The target is the DUF5110 domain-containing protein from Sphingomonas sp. Leaf62, possibly one domain of it.

Target sequence: IDDEYMFGSAFLVAPVTQFRATSRSVYLPAGADWYDFATGAYLRGGQAITAAAPLATMPTYVRAGAIVPTGAEVQSTAEQPDGPYVLHVFTGKSGSHTLFEDDGLSEGYRNGQSSQIPLMWNEATKTLTIGARKGSFPGMVAKRAMSVRFHTPGKAVAPDFADNAATAFVYDGREVGVRLTGRPKVH
Starting binder, the first working design: RIKELTEEEFKKLIKFLQEIFREYKEFVNVKQLKNLLYVFEFYMRKNKEIRKLAEEFLKELEAYR

Computed backbone of the complex, before any changes:
């Protein structure tokens, strides 16, 4: 298959190369399950499907077990760099992701300075672990609002990455456990 | 078999989607496109060029609706 691509470890993308096509065939690799990024539908791997392909989009799928962080929409250049993170957890399988932080406005990458937050979803325990922060950089936001959005196989709801309505909690660098049906618990 | 999309290929893809949007605005699913760009902007935040491109495209989409 030479017209499907992985983008990072979490995303399968299948660009539409034929002008005015409205659908295409997509193979979902075996060994993983996938969420349709447009609809939230849970799909088993190891099959080919026919995907709707509206203009200016492409069929996109998220691996079950993926943890996809997003930032709050910045309303102006004067907005504080301490805006909240939203962690989208695509359940059904266990998975991990390392969230890197740096000064998005500077060239701190020249110094190799950043911080890392390990993220782990354990499907058996239905628990997201937001690990202890490792490392630091000048201007690091030590306390950051975070919220978690869970996407589950039993409820096909299109993801909305622009919606910041989730209940936030404050992450201060110490490990936090978030259960699918519970409140965050600091370790 | 399934190849990983390079950063340069991804940049070309974003620009292609932007061109299609500009030409066929009323036929585009803007909400789905915004969702893609929000994720990719944050996920690719270390690549300043891609991040800026996604931010500019998001602003264009916001102005349309």
């Amino acid at each position: 298959i030479d017209d499907e691509y992985m983008f990072g470890s979490a995303f399968l993308v299948a660009p539409v190369t034929q002008f005015r096509a409205t659908s295409r065939s997509v193979y979902l690799p075996a060994g993983a399950d996938w969420y349709d990024f447009a609809t939230g539908a849970y799909l088993r791997g190891g099959q080919a499907i026919t995907a709707a392909a509206p203009l200016a989009t492409m069929p996109t799928y998220v691996r079950a077990g993926a943890i996809v962080p997003t930032g709050a929409e910045v309303q102006s250049t004067a907005e504080q760099p301490d805006g909240p993170y939203v962690l989208h957890v695509f359940t059904g399988k266990s998975g991990s992701h390392t969230l890197f932080e740096d000064d998005g406005l500077s060239e701190g990458y020249r110094n190799g300075q950043s911080s890392q937050i390990p993220l782990m979803w354990n499907e058996a325990t239905k628990t997201l672990t937001i690990g202890a922060r490792k490392g630091s950089f000048p201007g690091m936001v030590a306390k950051r609002a975070m919220s978690v959005r869970f996407h589950t196989p039993g409820k096909a709801v299109a993801p909305d990455f622009a919606d910041n309505a989730a209940t936030a909690f404050v992450y201060d660098g110490r490990e936090v456990g978030v259960r699918l049906t519970g409140r965050p618990k600091v370790h | 078999r399934i190849k990983e999309l390079t950063e340069e290929e991804f940049k070309k893809l974003i620009k292609f989607l932007q061109e299609i949007f500009r030409e066929y605005k009323e036929f585009v699913n803007v909400k789905q496109l915004k969702n893609l760009l929000y994720v990719f902007e944050f996920y690719m935040r270390k690549n300043k060029e891609i991040r800026k491109l996604a931010e500019e495209f998001l602003k264009e989409l916001e102005a349309y609706r």

Every structure and every verdict on binding here comes from computational structure prediction, not from experiment, so whether any of these proteins really binds is unknown.

Predict the outcome of R1S + L5M on complex formation with the target. In the binder's first strand, R1 packs against the target's I1. L5, in the loop just after, packs on the target's Y5 and shares backbone H-bonds with its M6.

Prediction: complex formation is left essentially unaffected, so the working design stays as it is. S1 loses the contact with I1. M5 still packs on Y5, though the backbone pairing with M6 is no longer seen. Methionine is apolar like leucine, which probably helps it keep its place against Y5.

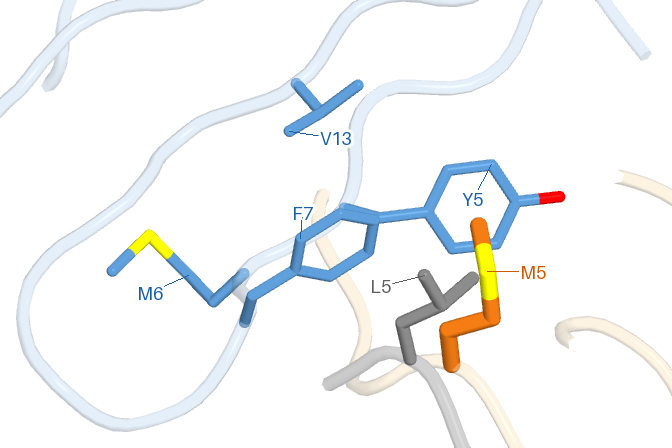
Close-up of L5M, with the old side chain in gray, the new one in orange and the target's Y5, M6, F7 and V13 in blue. In every panel, a dashed line is a polar contact in that particular model; a bond that most other predictions lack is treated as absent in the text.

State whether I2R + F16M + Y38T + F42S is favourable or unfavourable for predicted binding. The binder's I2 (strand 1) packs on the target's E4, Y5, L12 and P29. F16 (helix 1) grazes V16. In helix 2, Y38 packs on E73, F161 and A162 and H-bonds to E73, while F42 covers P69, T70, G71, Y85 and L99.

Prediction: neither; it looks neutral, and none of the swaps is kept. R2 forms a salt bridge with the target's E4 and still meets M6 and L12. M16 has no lasting contact, T38 packs on T70 and F161, and S42 H-bonds to the backbone of P69. The new charge pairing at position 2 may offset some of the lost apolar contact.

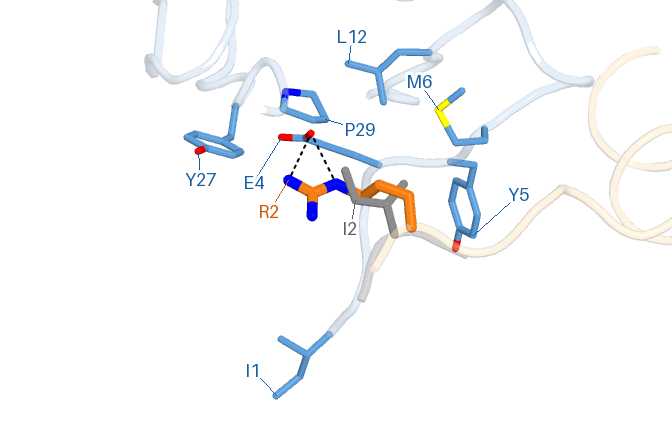
Close-up of I2R, with the target's I1, E4, Y5, M6, L12, Y27 and P29.

With respect to the target, is the F16Y + Q32M + V39A + R45E mutant predicted to bind more tightly than the working design? F16 grazes the target's V16. In helix 2, Q32 packs on A38, and V39 packs on F11, F37, V68 and F161. R45, in the loop after that helix, H-bonds to the backbone of F100.

Prediction: no, binding is essentially unchanged, and the working design stands. Y16 lightly touches V16 and F19, M32 packs on F37 and A38, A39 keeps only F11 and F161, and E45 packs on F100. Alanine's smaller size fits the thinner contact at 39; the extra apolar contact from M32 may compensate.

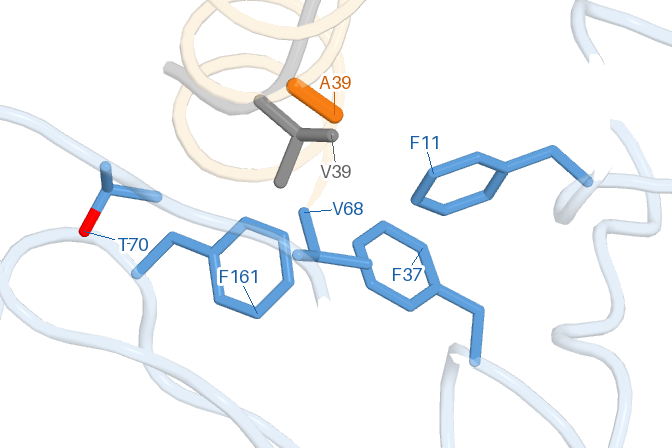
Close-up of V39A, with the target's F11, F37, V68, T70 and F161.

Is the I2V + L17M + F21I + M44L mutant worth synthesizing if the goal is tighter binding? I2 packs on the target's E4, Y5, L12 and P29. In helix 1, L17 packs on A56 and T57, and F21 grazes A56. M44, in helix 2, packs on F7.

Prediction: no, it probably binds worse, so all four swaps are dropped. The modelled complex is too uncertain to compare contacts. Every swap exchanges one apolar residue for another, so general chemistry doesn't single out a culprit.

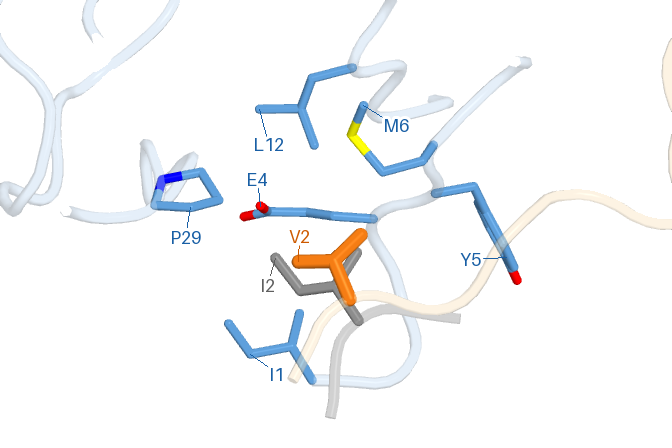
Close-up of I2V, with the target's I1, E4, Y5, M6, L12 and P29.

Predict the outcome of I2M + L36M + F40E + F42Y on complex formation. I2 has the same four target neighbours as before. In helix 2, L36 packs on the target's F37 and T60, F40 on F7, and F42 on P69, T70, G71, Y85 and L99.

Prediction: complex formation is disfavoured, and the working design is unchanged. Again no reliable placement emerges, so the new contacts can't be read. F40E is a reasonable suspect, since it puts a negative charge where an aromatic ring met F7, but the four swaps are not separated.

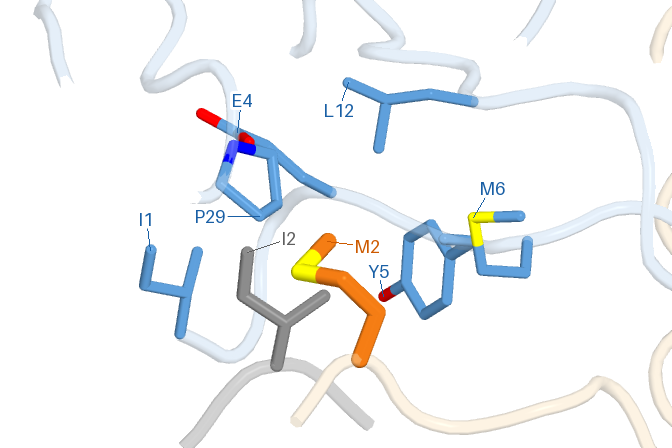
Close-up of I2M, with the target's I1, E4, Y5, M6, L12 and P29.

State whether K3R + R51M is favourable or unfavourable for predicted binding. K3, in strand 1, packs on the target's Y5 and shares backbone H-bonds with M6. R51, in helix 3, has no lasting target contact.

Prediction: neither; binding looks the same, and neither swap is adopted. R3 repeats K3's contacts and M51 still has none. Arginine keeps lysine's positive charge, which is consistent with so little changing.

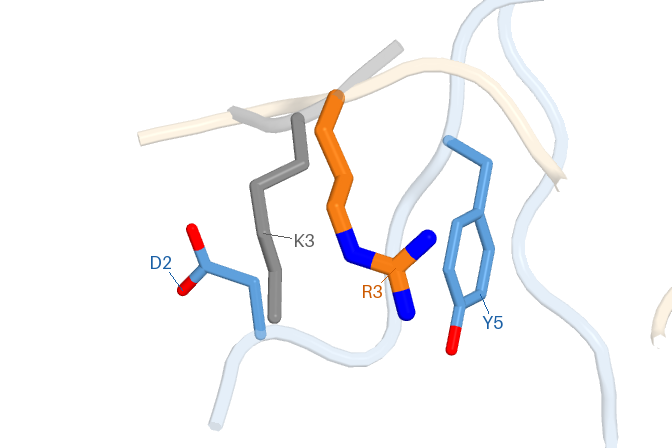
Close-up of K3R, with the target's D2 and Y5.

Is the R1S + E9D + Q32F + K46H mutant predicted to bind more tightly than the working design? R1 packs on the target's I1 and Q32 on A38. E9 (helix 1) and K46 (the loop after helix 2) have no lasting target contact.

Prediction: yes, tighter binding is expected, and all four swaps enter the working design. F32 now packs on F37, A38, T57, M58 and T60, while H46 packs on D102 and Y109 and H-bonds to D102. S1 and D9 only graze E4 and Y5. The large apolar ring at 32 probably suits its mostly apolar surroundings better than glutamine did, though the gain belongs to the set.

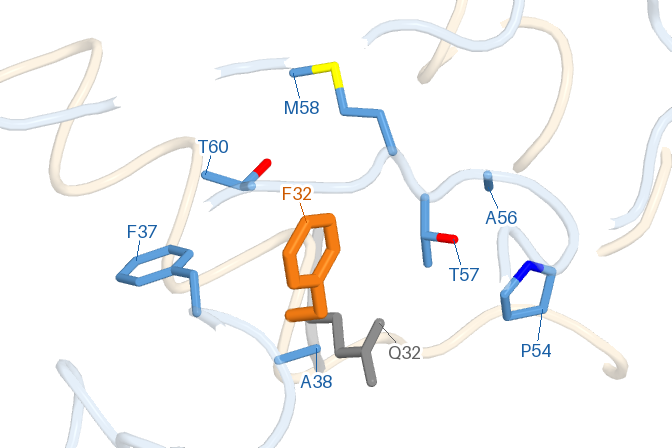
Close-up of Q32F, with the target's F37, A38, P54, A56, T57, M58 and T60.

Is the I2F + F40Y mutant worth synthesizing if the goal is tighter binding? I2 still packs on the target's E4, Y5, L12 and P29, and F40 on F7.

Prediction: probably not; binding looks unchanged, and the working design keeps I2 and F40. F2 packs on I1, E4, M6, L12 and P29, and Y40 stays on F7. Meanwhile the binder's K3 loses a salt bridge with D3 and its backbone pairing with E4. Both new residues are aromatic, which may be why they still find apolar partners.

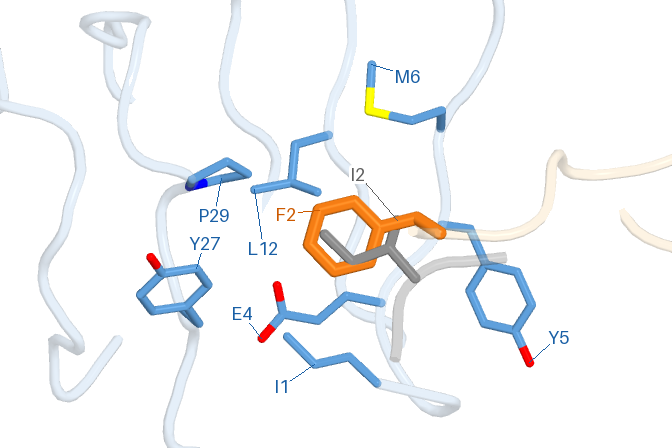
Close-up of I2F, with the target's I1, E4, Y5, M6, L12, Y27 and P29.

Predict the outcome of K3R + L5M + L17M + K31R on complex formation. K3 now has a salt bridge with the target's D3, backbone H-bonds with E4 and M6, and packing on Y5. L5 packs on Y5 and F7 and pairs through its backbone with M6. L17 packs on A56. K31, in helix 2, packs on D160 and forms a salt bridge with it.

Prediction: complex formation is favoured, and all four swaps are carried forward. R3 keeps the backbone H-bonds and gains one to Y5, but the salt bridge with D3 is no longer seen. M5 and R31 keep their predecessors' contacts, while M17 only brushes M58. These contacts don't explain the gain.

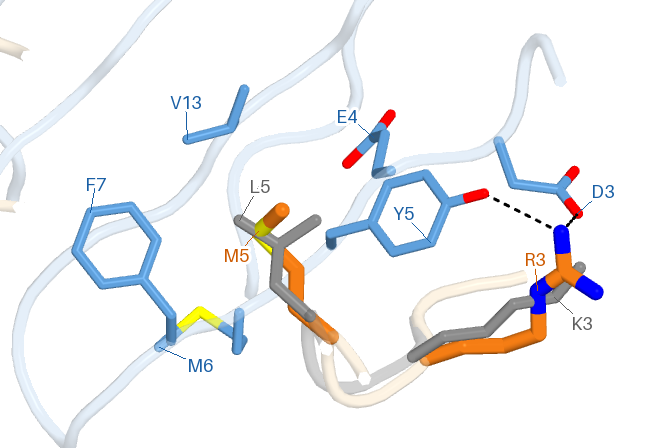
Close-up of K3R and L5M, with the target's D3, E4, Y5, M6, F7 and V13.

State whether I20L + F32L + Y38V + Y43N is favourable or unfavourable for predicted binding. I20 (helix 1) packs on the target's F19 and L55. In helix 2, F32 packs on F37, A38, T57, M58 and T60, Y38 on F161 and A162, and Y43 on F7, G8 and F11.

Prediction: neither; the result is neutral and the working design remains. L20 packs on A56, L32 keeps only F37 and A38, and V38 moves to T70. N43 packs on F7 and H-bonds to the backbone of P69. Leucine is smaller than phenylalanine, in keeping with its narrower reach at 32.

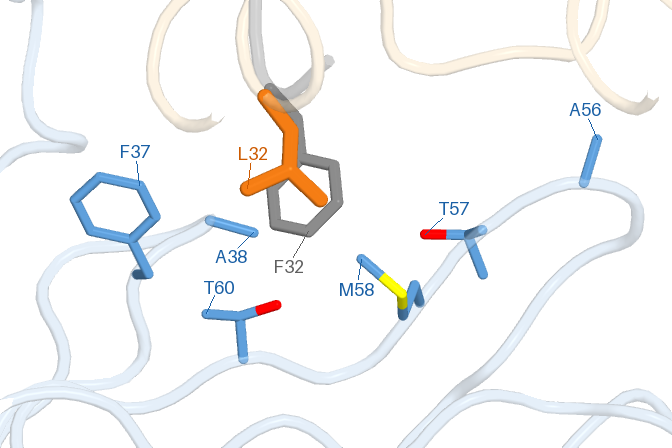
Close-up of F32L, with the target's F37, A38, A56, T57, M58 and T60.

Is the V28A + V30I mutant predicted to bind more tightly than the working design? V28, in the loop before helix 2, packs on the target's A56. V30, near the start of that helix, has no lasting target contact.

Prediction: yes, it is expected to bind more tightly, and both swaps are kept. Yet A28 only grazes L55, I30 still touches nothing lasting, and R3 loses its H-bond to Y5. The contacts give no reason for the improvement.

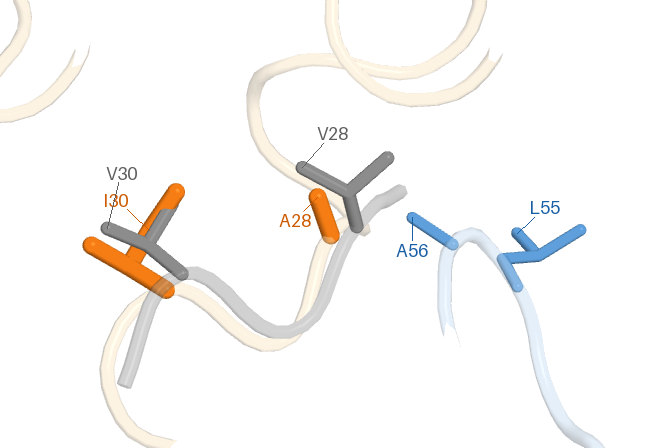
Close-up of V28A and V30I, with the target's L55 and A56.

Is the I2T + E4K mutant worth synthesizing if the goal is tighter binding? I2 packs on the target's E4, Y5, L12 and P29. The binder's own E4, also in strand 1, grazes M6.

Prediction: probably not; binding looks unchanged, so neither swap is kept. T2 packs on E4, Y5 and M6 and gains backbone H-bonds with I1. K4 still grazes M6, and R3 regains its H-bond to Y5. The backbone pairing may make up for the smaller, more polar side chain at position 2.

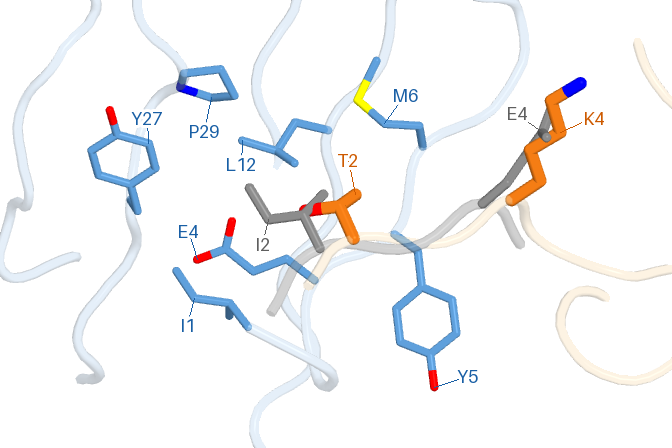
Close-up of I2T and E4K, with the target's I1, E4, Y5, M6, L12, Y27 and P29.

Predict the outcome of S1E + M17R + L36S + E55D on complex formation. S1 lightly touches the target's I1, D2, D3 and E4, M17 grazes M58, L36 packs on F37 and M58, and E55 (helix 3) grazes Q75.

Prediction: complex formation is strongly disfavoured, and the working design stays put. No dependable arrangement is modelled, so there are no new contacts to weigh. M17R and L36S put charged or polar groups where apolar ones faced apolar neighbours, a likely contributor, but the swaps are not tested apart.

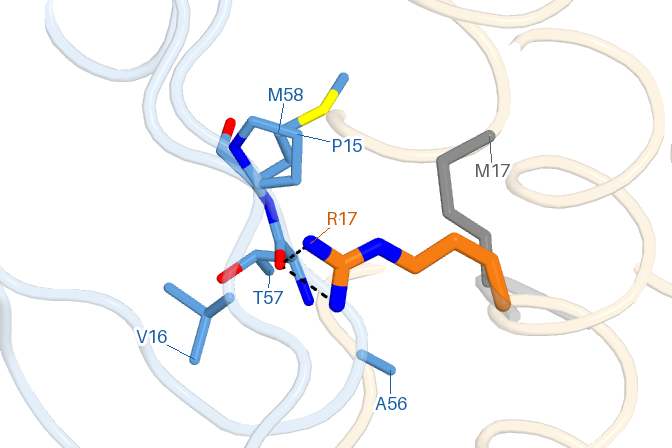
Close-up of M17R, with the target's P15, V16, A56, T57 and M58.

State whether E4L + V39W is favourable or unfavourable for predicted binding. The binder's E4 grazes the target's M6, and V39 packs on F7, F11 and F161.

Prediction: strongly unfavourable; both swaps are rejected. L4 packs on M6, and W39 reaches F11, F37, V68, T70, H88, F90 and F161. Elsewhere, R3 loses its backbone pairing with E4, F27 its contact with L55, and F32 its contact with T60. Tryptophan's bulk may disturb the fit, but E4L could share the blame. More contacts at one residue do not guarantee a better predicted complex.

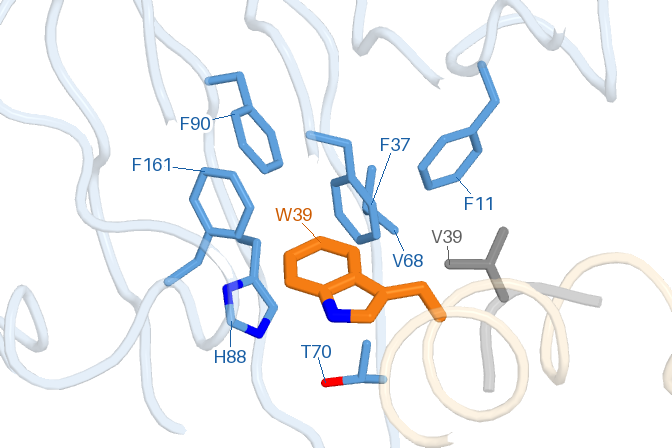
Close-up of V39W, with the target's F11, F37, V68, T70, H88, F90 and F161.

Is the Y38K + F40M mutant predicted to bind more tightly than the working design? Both residues sit in helix 2: Y38 packs on the target's F161 and A162, and F40 on F7.

Prediction: yes, binding is expected to be tighter, and both swaps join the working design. K38 only brushes T70 and F161, while M40 still packs on F7. Nearby, V39 gains V68 and F42 gains T70 and Y85, though R45 loses a salt bridge with D102. Methionine stays apolar against F7, which probably preserves that contact; the gain itself can't be assigned to either swap.

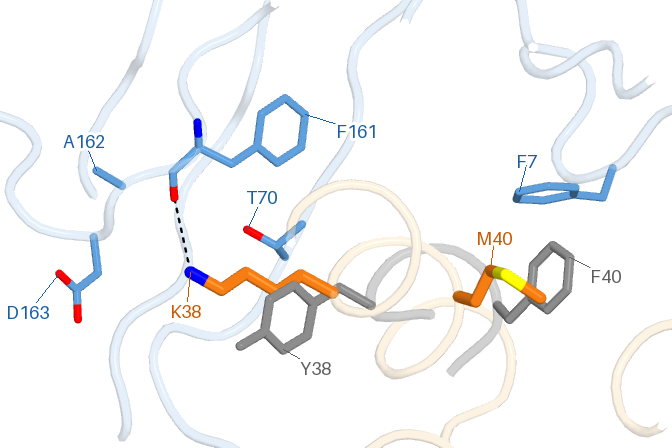
Close-up of Y38K and F40M, with the target's F7, T70, F161, A162 and D163.

Is the M17A + Y24N + R31K + H46K mutant worth synthesizing if the goal is tighter binding? In helix 1, M17 packs on the target's M58 and Y24 on L55. R31 grazes A158 and P159. H46 packs on D102 and Y109 and H-bonds to D102.

Prediction: probably not; binding looks unchanged, and the working design is retained. A17 only grazes M58, N24 still packs on L55, and K31 packs on A158. K46 forms a salt bridge with D102 and packs on L105. Lysine's positive charge suits D102, which may be why this corner tolerates the exchange.

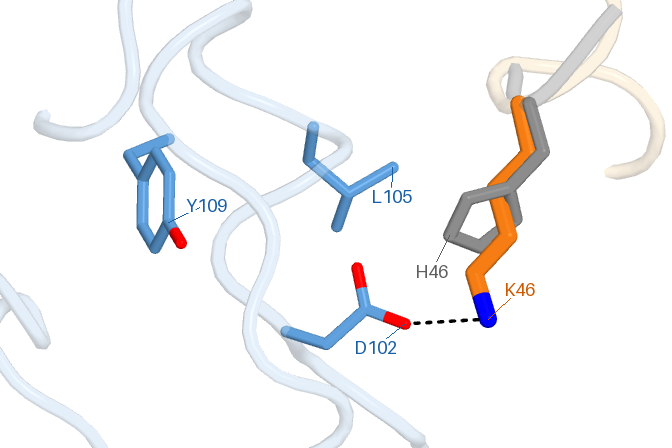
Close-up of H46K, with the target's D102, L105 and Y109.

Predict the outcome of I20V + L36F on complex formation. I20 packs on the target's A56, and L36 on F11 and F37.

Prediction: complex formation is strongly disfavoured, so both swaps are discarded. V20 packs on L55 and A56, but F36 gives up F11 and F37 for M58. The larger ring may not fit where leucine did, though I20V is not ruled out as a cause.

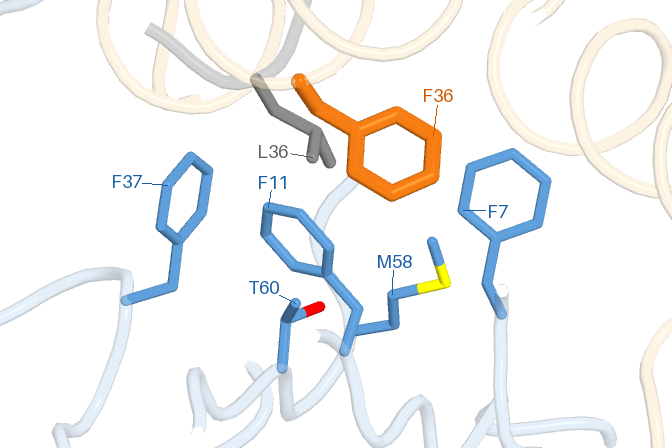
Close-up of L36F, with the target's F7, F11, F37, M58 and T60.

State whether S1L + E4G + F10W + R31N is favourable or unfavourable for predicted binding. S1 grazes the target's I1, D2, D3 and E4, and the binder's E4 grazes M6, F7 and G8. F10 (helix 1) packs on F7, and R31 grazes A158 and P159.

Prediction: unfavourable; the working design is unchanged. L1 gains backbone H-bonds with E4, G4 grazes Y5 and M6, W10 still packs on F7, and N31 has no lasting contact. M5 loses its backbone pairing with M6, and N35 its H-bond to the backbone of F161. Those losses may contribute, but no single swap can be blamed.

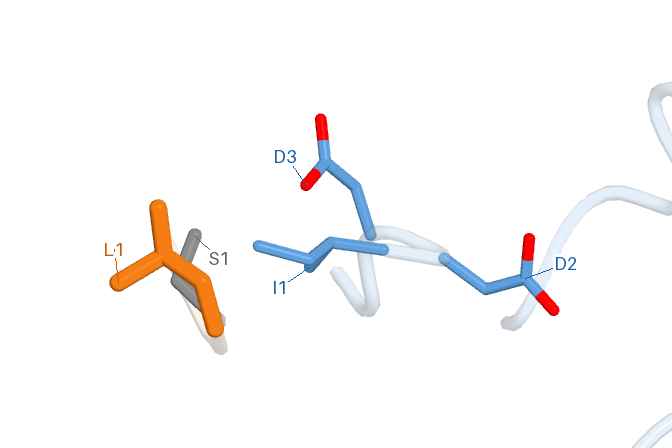
Close-up of S1L, with the target's I1, D2 and D3.

The best design overall is the working design as it stands after Y38K + F40M, and it is predicted to bind far better than the starting binder. It carries R1S, K3R, L5M, E9D, L17M, V28A, V30I, K31R, Q32F, Y38K, F40M and K46H.

Final binder: SIREMTEEDFKKLIKFMQEIFREYKEFANIRFLKNLLKVMEFYMRHNKEIRKLAEEFLKELEAYR

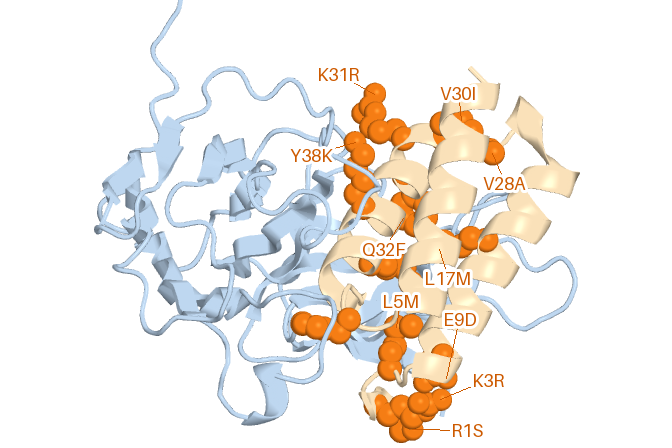
The whole final complex, with the target in pale blue, the binder in pale orange and the side chains that differ from the start as orange spheres.

What does this target want from a binder? The predictions favour an apolar face on helix 2, set against the target's F7, F11, F37 and F161. L36 looks worth keeping: every set that replaces it, with M, S or F, is predicted to do worse, though always alongside other swaps. At 39, a mid-sized valine is the safe choice; alanine appears tolerated, while tryptophan appears in a strongly disfavoured pair. Position 40 should stay apolar or aromatic against F7, and glutamate there is a risk. Phenylalanine at 32 makes the broadest contact, although leucine scarcely changes the prediction.

At the edges, H46 or K46 can engage the target's D102, and strand 1 pairs through its backbone with E4 and M6. Position 2 accepts quite different side chains in some sets, so its isoleucine is not clearly essential. N35, never varied, packs on F37 and F161 and H-bonds to the backbone of P159 and F161, so keeping it is prudent.

Avoid putting charge or extra bulk into the apolar face, though lysine at 38 is accepted within a favoured pair, and don't judge a swap by its contact count alone. Most swaps are tested in groups, so these are leanings to test one at a time, not rules.